# A nanobody against a dehydratase medium subunit

A glycine just past the end of a helix marks this site on the target, a dehydratase medium subunit from Eubacteriales. The backbone around it is open to hydrogen bonding, and a hydrophobic patch lies alongside. All structures and outcomes here are predictions, with no measured affinity behind them.

Target sequence: MKYHKYEKPSIYIYYSSEIKDISTFNHVLFGIEEEGIPYEVREHKESHSFELSYKAAQDSRLAVGIGIHGSGKITLTFNKLKKGENLFVTTLDSGEEILRNLGANAGRLVKGIAFK

Starting nanobody: QLQLQESGPGLVKPSETLSLTCTVSGGSIPSAFYFWGWIRQPPGKGLEWIGHINDVEYTNYNPSLENRVTISVDTSKNQFSLKLSSVTAADTAVYYCARRAISVKLGQIIDTEYRGQGTLVTVSS

Here is the predicted structure of the unmutated complex.
């Protein structure tokens, strides 16, 4: 019970089990960290990125989810969007700045401030 | 329906802390993507955003004020508050509490604001 009080509401990142090296999306995590919002990263069985992000948003107490497919497709959503609707879409090979901005925008959505 | 009512002293001495409360009726503070905050308008000037707090008490403040601002929530009273420390005459303004809501309509993000009537706070000796 005690660490239930220390658990912070977090953005959830669900990535496909086909991704063998999770450091490939580190810049997404750095973007969230820059905004000062907690996050949790969890492996899931292979599924489309929009399914992973949708489930992540439903499971997140902050209601923001990021899904990463084995192909490198990344989607960001929140619980007011329908499955298949995404706020932002990118890919792992789009570059460090774009990945960092996607992570920052997840945090900015939680904070209610302008996107990058 | 939704009503936001500011309350607090209308006169504050320099160097002291300005303290206001917003009472919410017709709505509930613990709601995801609702942001409960404060805006002010100094005499003859435009609106200045002060900051807001979300349903899990994450805060975001105007960088120009952040060292002096605290926004907090009392969910048991359905109220949120502003404290602005070390005030000067430059802090004289009409202060509004406000709710911003991020929602979706027809697949589009909609950011809406509902603002209270405002309360004048004068900083004076």
């Amino acid at each position: 019970m005690k660490y239930h009080k220390y658990e912070k509401p977090s953005i959830y990142i669900y990535y496909s089990s086909e991704i063998k090296d999770i450091s490939t999306f580190n810049h997404v995590l750095f973007g969230i960290e820059e905004e000062g919002i907690p996050y949790e990263v969890r492996e899931h069985k292979e599924s489309h990125s929009f399914e992973l992000s949708y489930k992540a948003a439903q499971d997140s107490r902050l209601a923001v989810g990021i899904g990463i497919h084995g192909s490198g497709k990344i989607t960001l959503t929140f619980n007011k969007l329908k499955k298949g609707e995404n706020l932002f879409v990118t890919t792992l090979d789009s570059g460090e700045e774009i990945l960092r901005n996607l992570g920052a925008n997840a945090g900015r959505l939680v904070k209610g401030i302008a996107f990058k | 329906q939704l009503q936001l009512q500011e309350s607090g002293p209308g006169l504050v001495k320099p160097s002291e802390t300005l303290s206001l409360t917003c009472t919410v009726s017709g709505g509930s503070i613990p709601s995801a993507f609702y942001f409960w905050g404060w805006i002010r308008q100094p005499p003859g000037k435009g609106l200045e955003w002060i900051g807001h707090i979300n349903d899990v008490e994450y805060t975001n403040y105007n960088p120009s004020l952040e060292n002096r601002v605290t926004i907090s929530v009392d969910t048991s009273k359905n109220q949120f508050s502003l404290k602005l420390s070390s005030v000067t005459a430059a802090d004289t303004a009409v202060y509004y509490c406000a709710r911003r809501a991020i929602s979706v309509k027809l697949g589009q993000i909609i950011d809406t604001e509902y603002r209270g009537q405002g309360t004048l706070v004068t900083v004076s000796s």

Numbering runs sequentially along each chain and follows no antibody scheme. The glycine is target Gly112, and the helix ends in Leu109, Val110 and Lys111. At the start, binder Asn54, His52 and Arg100 hydrogen-bond to the backbone of Val110, Lys111 and Gly112 respectively, while binder Phe33, Ile102, Val104 and Ile109 gather around target Phe78. Each trial is compared with the working design, the best so far.

## The patch around target Phe78

Trial 1. What comes of arginine in place of binder Phe33, with tyrosine in place of His52?

Result: The variant ranks far lower, and no reliable pose emerges. Phe33 in CDR1 had nestled among target Ala63, Val64, Phe78, Lys80 and Leu109, while His52 in CDR2 had bonded to the Lys111 backbone. A charge in a greasy patch or a larger ring at the helix end could each be responsible.

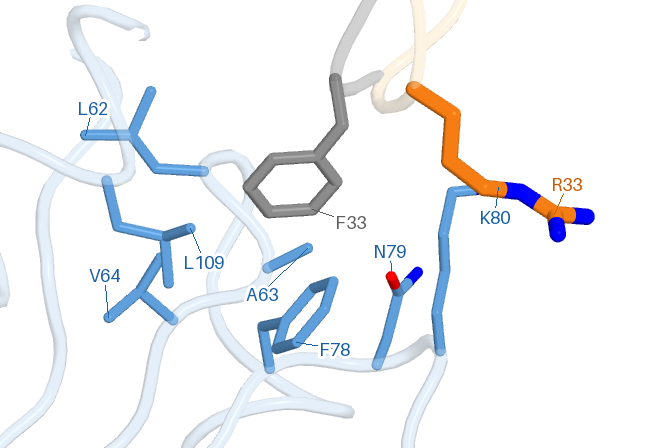
Arginine in place of Phe33, laid onto the earlier pose near target Val64, Phe78 and Leu109, with the old side chain gray, the new one orange and the target blue. These views use one predicted model apiece and draw its polar contacts as dashes; the text counts only contacts that most of the models share.

Trial 2. How does leucine fare in place of binder Ile109?

Result: It ranks lower. This CDR3 position keeps target Phe78 and Leu87 and adds Phe115, but binder Tyr58 loses touch with target Val110. These contacts do not clearly explain the decline.

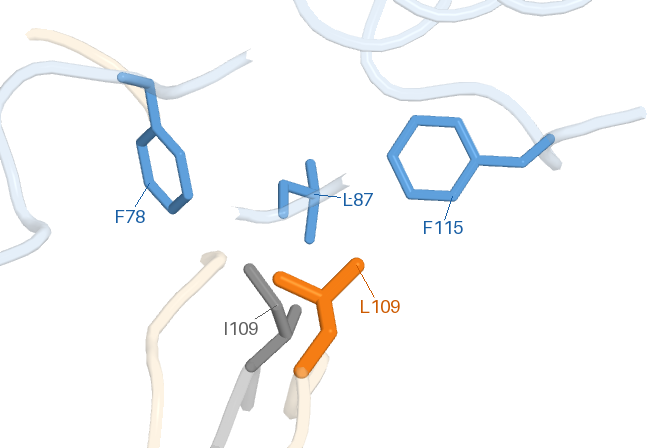
Leucine in place of binder Ile109, beside target Phe78, Leu87 and Phe115.

Trial 3. What follows from tyrosine in place of binder Phe33 and glycine in place of Arg100?

Result: A much weaker binder is expected. Tyr33 keeps target Phe78 and Lys80 but leaves Ala63, Val64 and Leu109, and Gly100 loses the bond to target Gly112. The pose shifts, and binder Tyr58 parts from target Pro9, Pro38 and Leu62. This trial cannot divide the blame between the replacements.

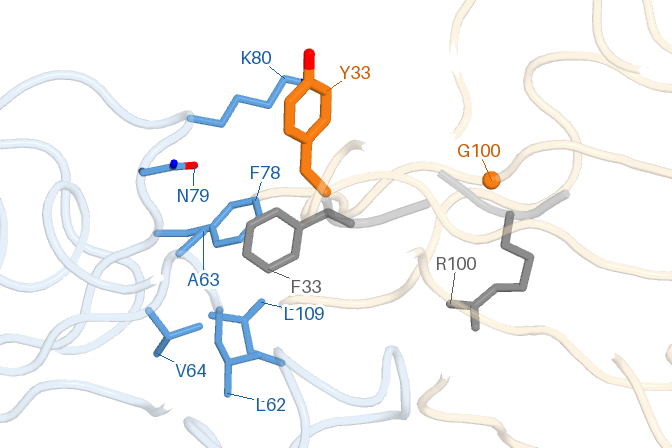
Tyrosine in place of Phe33 and glycine in place of Arg100, with target Val64, Phe78, Lys80 and Leu109.

Trial 4. What about valine in place of binder Ile102, with isoleucine in place of Val104?

Result: The pair ranks far lower. Position 102 trades target Phe78 for Leu109, while position 104 keeps target Phe78 and Leu81 but loses Lys80. Binder Arg100 also loses its backbone bond, and binder Ile109 leaves the patch. Moving a single carbon between side chains appears enough to disturb how CDR3 sits.

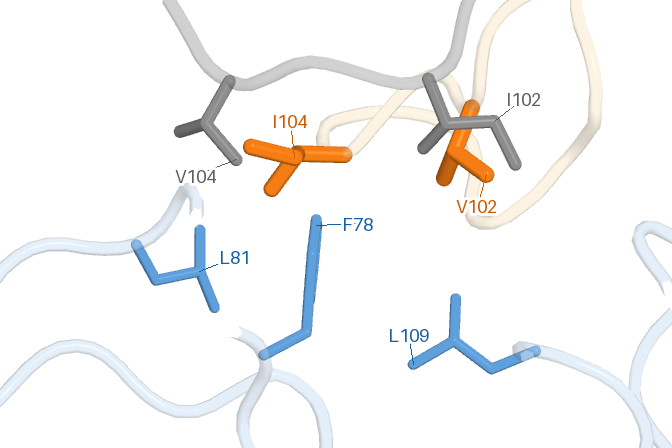
Valine in place of Ile102 and isoleucine in place of Val104, with the old binder laid onto the new pose, near target Phe78, Leu81 and Leu109.

Trial 5. Where does phenylalanine in place of binder Val104 rank?

Result: It ranks lower than the working design. Valine had touched target Phe78, Lys80 and Leu81, whereas the ring reaches only Leu81. It is probably too bulky to settle where valine does.

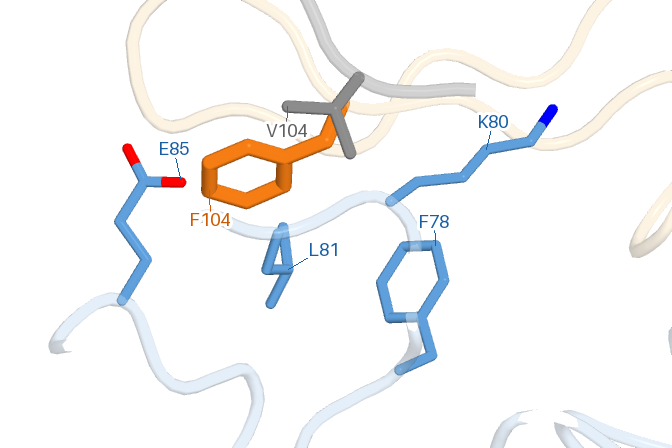
Phenylalanine in place of Val104, near target Phe78, Lys80 and Leu81.

## CDR2 and CDR3 around the helix end

Trial 6. What happens with isoleucine in place of binder Asn54 and tyrosine in place of Val104?

Result: The design ranks far lower and cannot be placed on the target with confidence. Isoleucine lacks the side-chain amide of Asn54, which had bonded to the backbone of target Val110. Tyrosine again puts a ring where valine had fitted against target Phe78. Either replacement, or both, may matter.

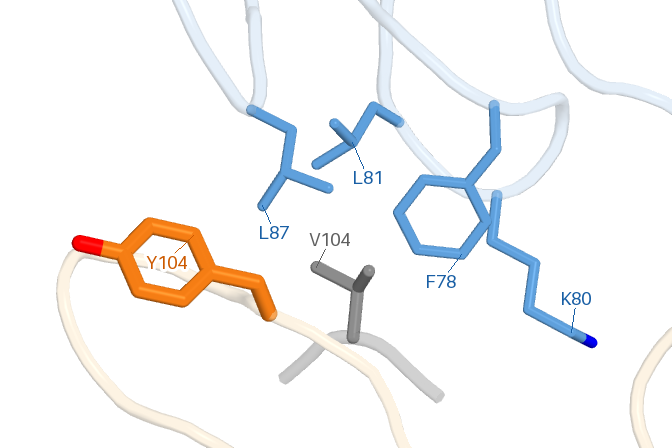
Tyrosine in place of Val104, laid onto the earlier pose, near target Phe78, Lys80, Leu81 and Leu87.

Trial 7. How does the binder fare with valine in place of both Tyr58 and Ile102?

Result: It is expected to bind much more weakly, and its position becomes uncertain. Tyr58 had bonded to the backbone of target Pro9 and lain against Ile37, Pro38, Leu62 and Val110, while Ile102 had touched target Phe78. Valine may be too short at either position, but the effects are not separated.

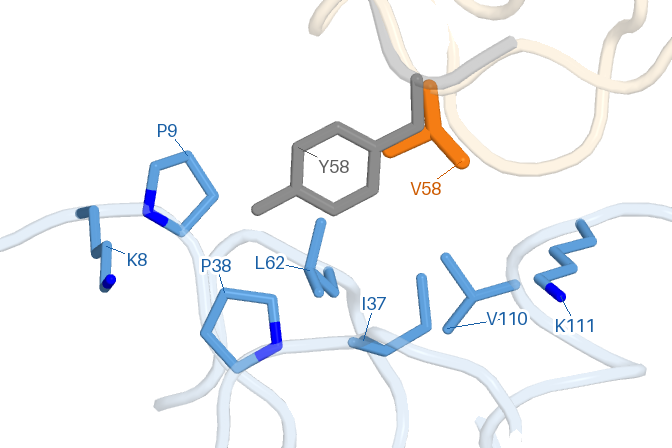
Valine in place of Tyr58, with target Pro9, Ile37, Pro38, Leu62 and Val110.

Trial 8. What does glycine in place of binder Arg100 do alone?

Result: The variant ranks far lower. The bond to target Gly112 disappears, the pose moves, and binder Ile109 slides from target Phe78 and Leu87 to Gly112. Arginine's long side chain may brace CDR3 as flexible glycine cannot. This replacement could account for the drop in trial 3, leaving the effect of Tyr33 unknown.

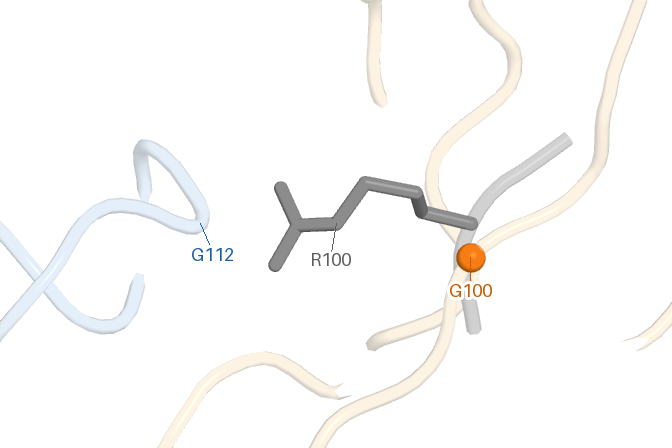
Glycine in place of Arg100, beside target Gly112.

Trial 9. What is the effect of phenylalanine in place of binder Ile102?

Result: A weaker binder is predicted. The ring keeps target Phe78 and adds Leu87, Leu109 and Phe115, and binder His52 gains a bond to the Gly112 backbone. However, binder Arg100 loses its own bond there, and binder Ile109 leaves the patch. The ring seems to gain its contacts at its neighbours' expense.

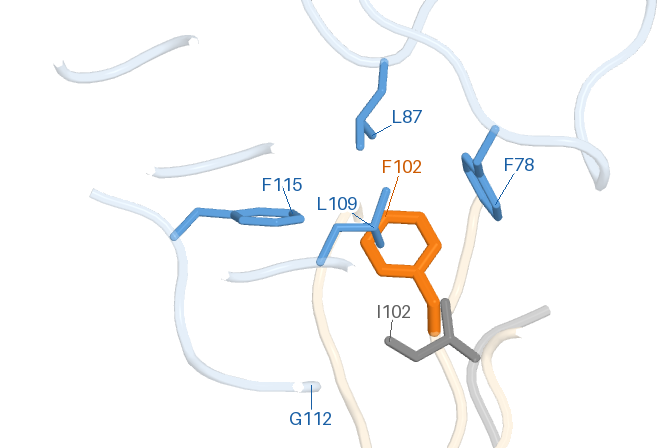
Phenylalanine in place of Ile102, among target Phe78, Leu87, Leu109 and Phe115.

Trial 10. What comes of glycine in place of binder Leu106, with glutamine in place of binder Ile110?

Result: The pair ranks higher, and both replacements enter the working design. Neither position touches the target consistently, before or after, so contacts do not explain the gain. A change in CDR3's preferred shape is one possibility, and neither replacement can be credited alone.

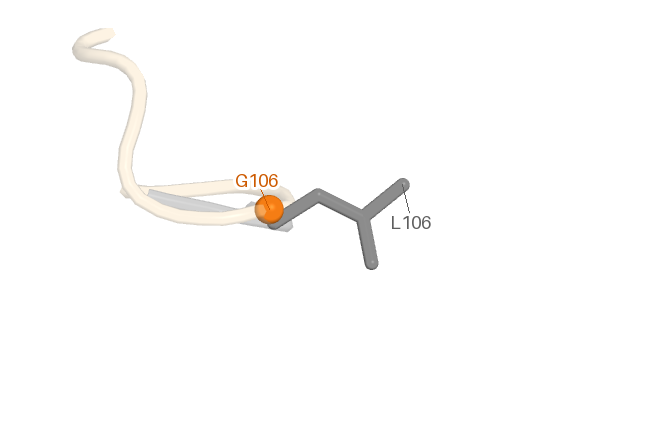
Glycine in place of Leu106, with no target residue close enough to draw.

## CDR1 against the helix end

Trial 11. How does alanine fare in place of binder Phe35?

Result: It ranks far lower, with no dependable pose. The ring had covered target Val110, Lys111 and Gly112, and a methyl group probably leaves a gap over that stretch.

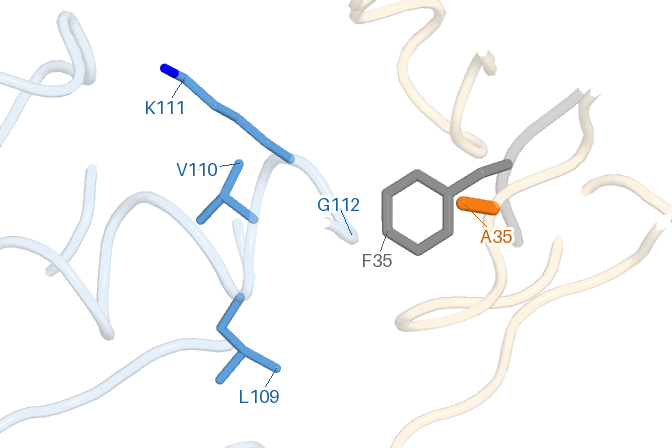
Alanine in place of Phe35, near target Val110, Lys111 and Gly112.

Trial 12. How does tyrosine fare in place of binder Phe35?

Result: This variant is expected to be a stronger binder and becomes the working design. Tyr35 stays against target Gly112 and exchanges packing on Val110 and Lys111 for a hydrogen bond to the backbone of target Leu109. A hydroxyl held out by a ring plausibly suits a helix end, where carbonyls lack partners within the helix. Among other shifts, binder Val104 gains target Leu87 and binder Ile109 gains target Phe88, while binder Tyr58 loses its bond to target Pro9.

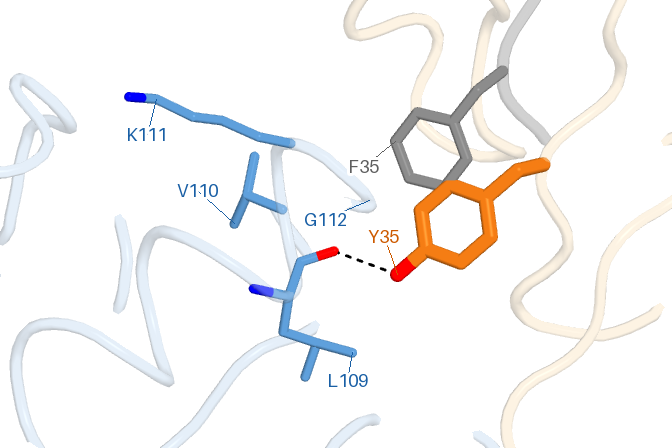
Tyrosine in place of Phe35, near target Leu109, Val110, Lys111 and Gly112.

Trial 13. What follows from asparagine in place of binder Tyr35?

Result: The design ranks far lower, and no trustworthy complex is predicted. Asparagine can donate a hydrogen bond, but is probably too short to reach the backbone of target Leu109 and cover Gly112 as tyrosine does. Together with the alanine trial, this suggests that the ring matters.

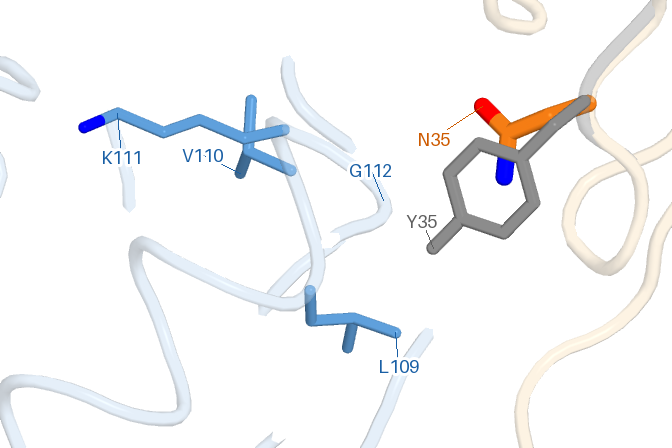
Asparagine in place of Tyr35, laid onto the earlier pose, near target Leu109 and Gly112.

## The loops bearing target Lys80 and Gly112

Trial 14. What happens with leucine in place of binder Asp55?

Result: The variant ranks far higher, and leucine is carried forward. Aspartate had no lasting contact with the target, whereas leucine rests against target Lys80. An acid might seem lysine's natural partner, but lysine also has a hydrocarbon stem, which probably suits leucine. The gain comes even though binder Ile102 leaves target Phe78.

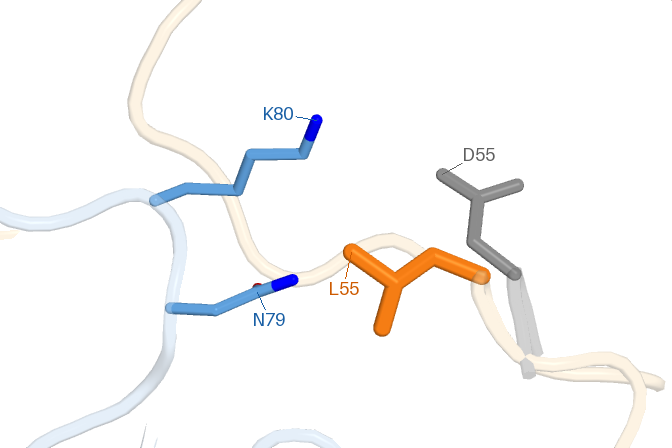
Leucine in place of Asp55, beside target Asn79 and Lys80.

Trial 15. Where does phenylalanine in place of binder His52 rank?

Result: It ranks far lower. Histidine had bonded to the backbone of target Lys111 and touched Gly112, but phenylalanine holds no steady contact. Binder Phe33 also loses target Val64, and binder Leu55 loses target Lys80. The position appears to need histidine's compact, polar ring.

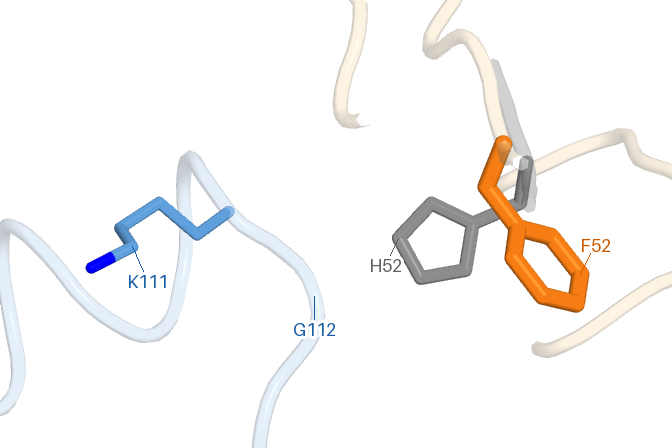
Phenylalanine in place of His52, near target Lys111 and Gly112.

Trial 16. What is the effect of histidine in place of binder Arg100?

Result: Much weaker binding is expected. Histidine keeps a bond to the backbone of target Gly112 and also lies against that residue, so the bond alone is not enough. Elsewhere, binder Leu55, Asn60 and Val104 lose their contacts with target Lys80, Lys111 and Leu87 respectively. Arginine's length or charge may help keep the wider interface aligned.

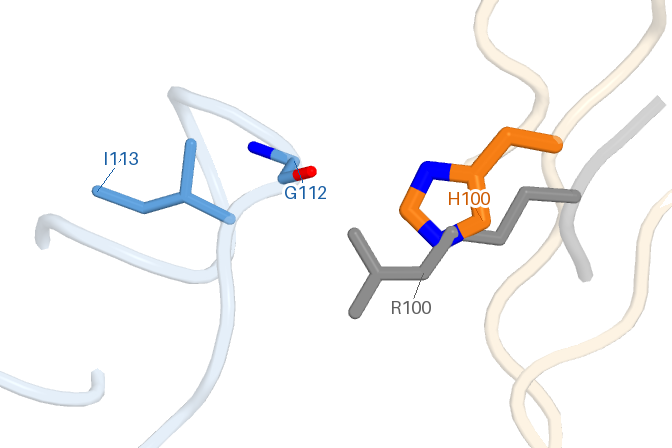
Histidine in place of Arg100, beside target Gly112 and Ile113.

## The whole interface

The best design is that of trial 14, which ranks far higher than the start and has a confidently predicted interface. It carries tyrosine in place of Phe35, leucine in place of Asp55, glycine in place of Leu106 and glutamine in place of Ile110.

Final nanobody: QLQLQESGPGLVKPSETLSLTCTVSGGSIPSAFYYWGWIRQPPGKGLEWIGHINLVEYTNYNPSLENRVTISVDTSKNQFSLKLSSVTAADTAVYYCARRAISVKGGQIQDTEYRGQGTLVTVSS

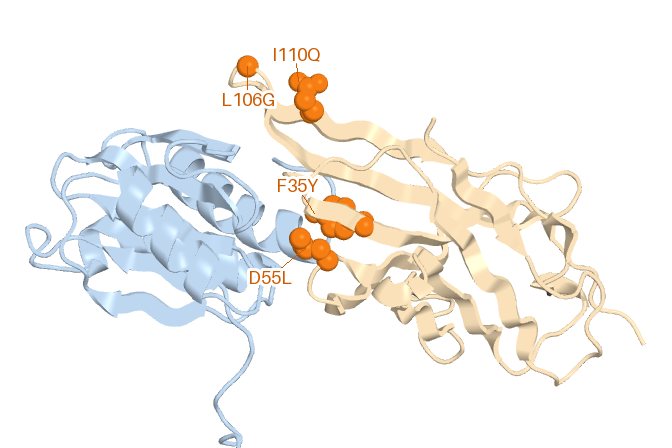
The final complex, with the target pale blue, the binder pale orange and the side chains that differ from the start as orange spheres.

The predictions favor a binder that hydrogen-bonds along the target backbone from Leu109 to Gly112, using Tyr35, His52, Asn54, Asn60 and Arg100. Single replacements support an aromatic ring at 35, preferably tyrosine, along with histidine at 52 and arginine at 100. The case for the asparagines rests mainly on their modelled contacts.

Around those bonds, the predictions favor fitted hydrophobic side chains: binder Phe33 against target Phe78, binder Leu55 against target Lys80, and binder Tyr58 against target Ile37 and the helix end. In CDR3, branched Ile102, Val104 and Ile109 suit the surface around target Leu87, while Gly106 and Gln110 are favored as a pair away from the contact surface. The choices to avoid are phenylalanine at binder positions 52, 102 or 104, and shorter side chains at 35 or 100, even where a replacement adds contacts of its own.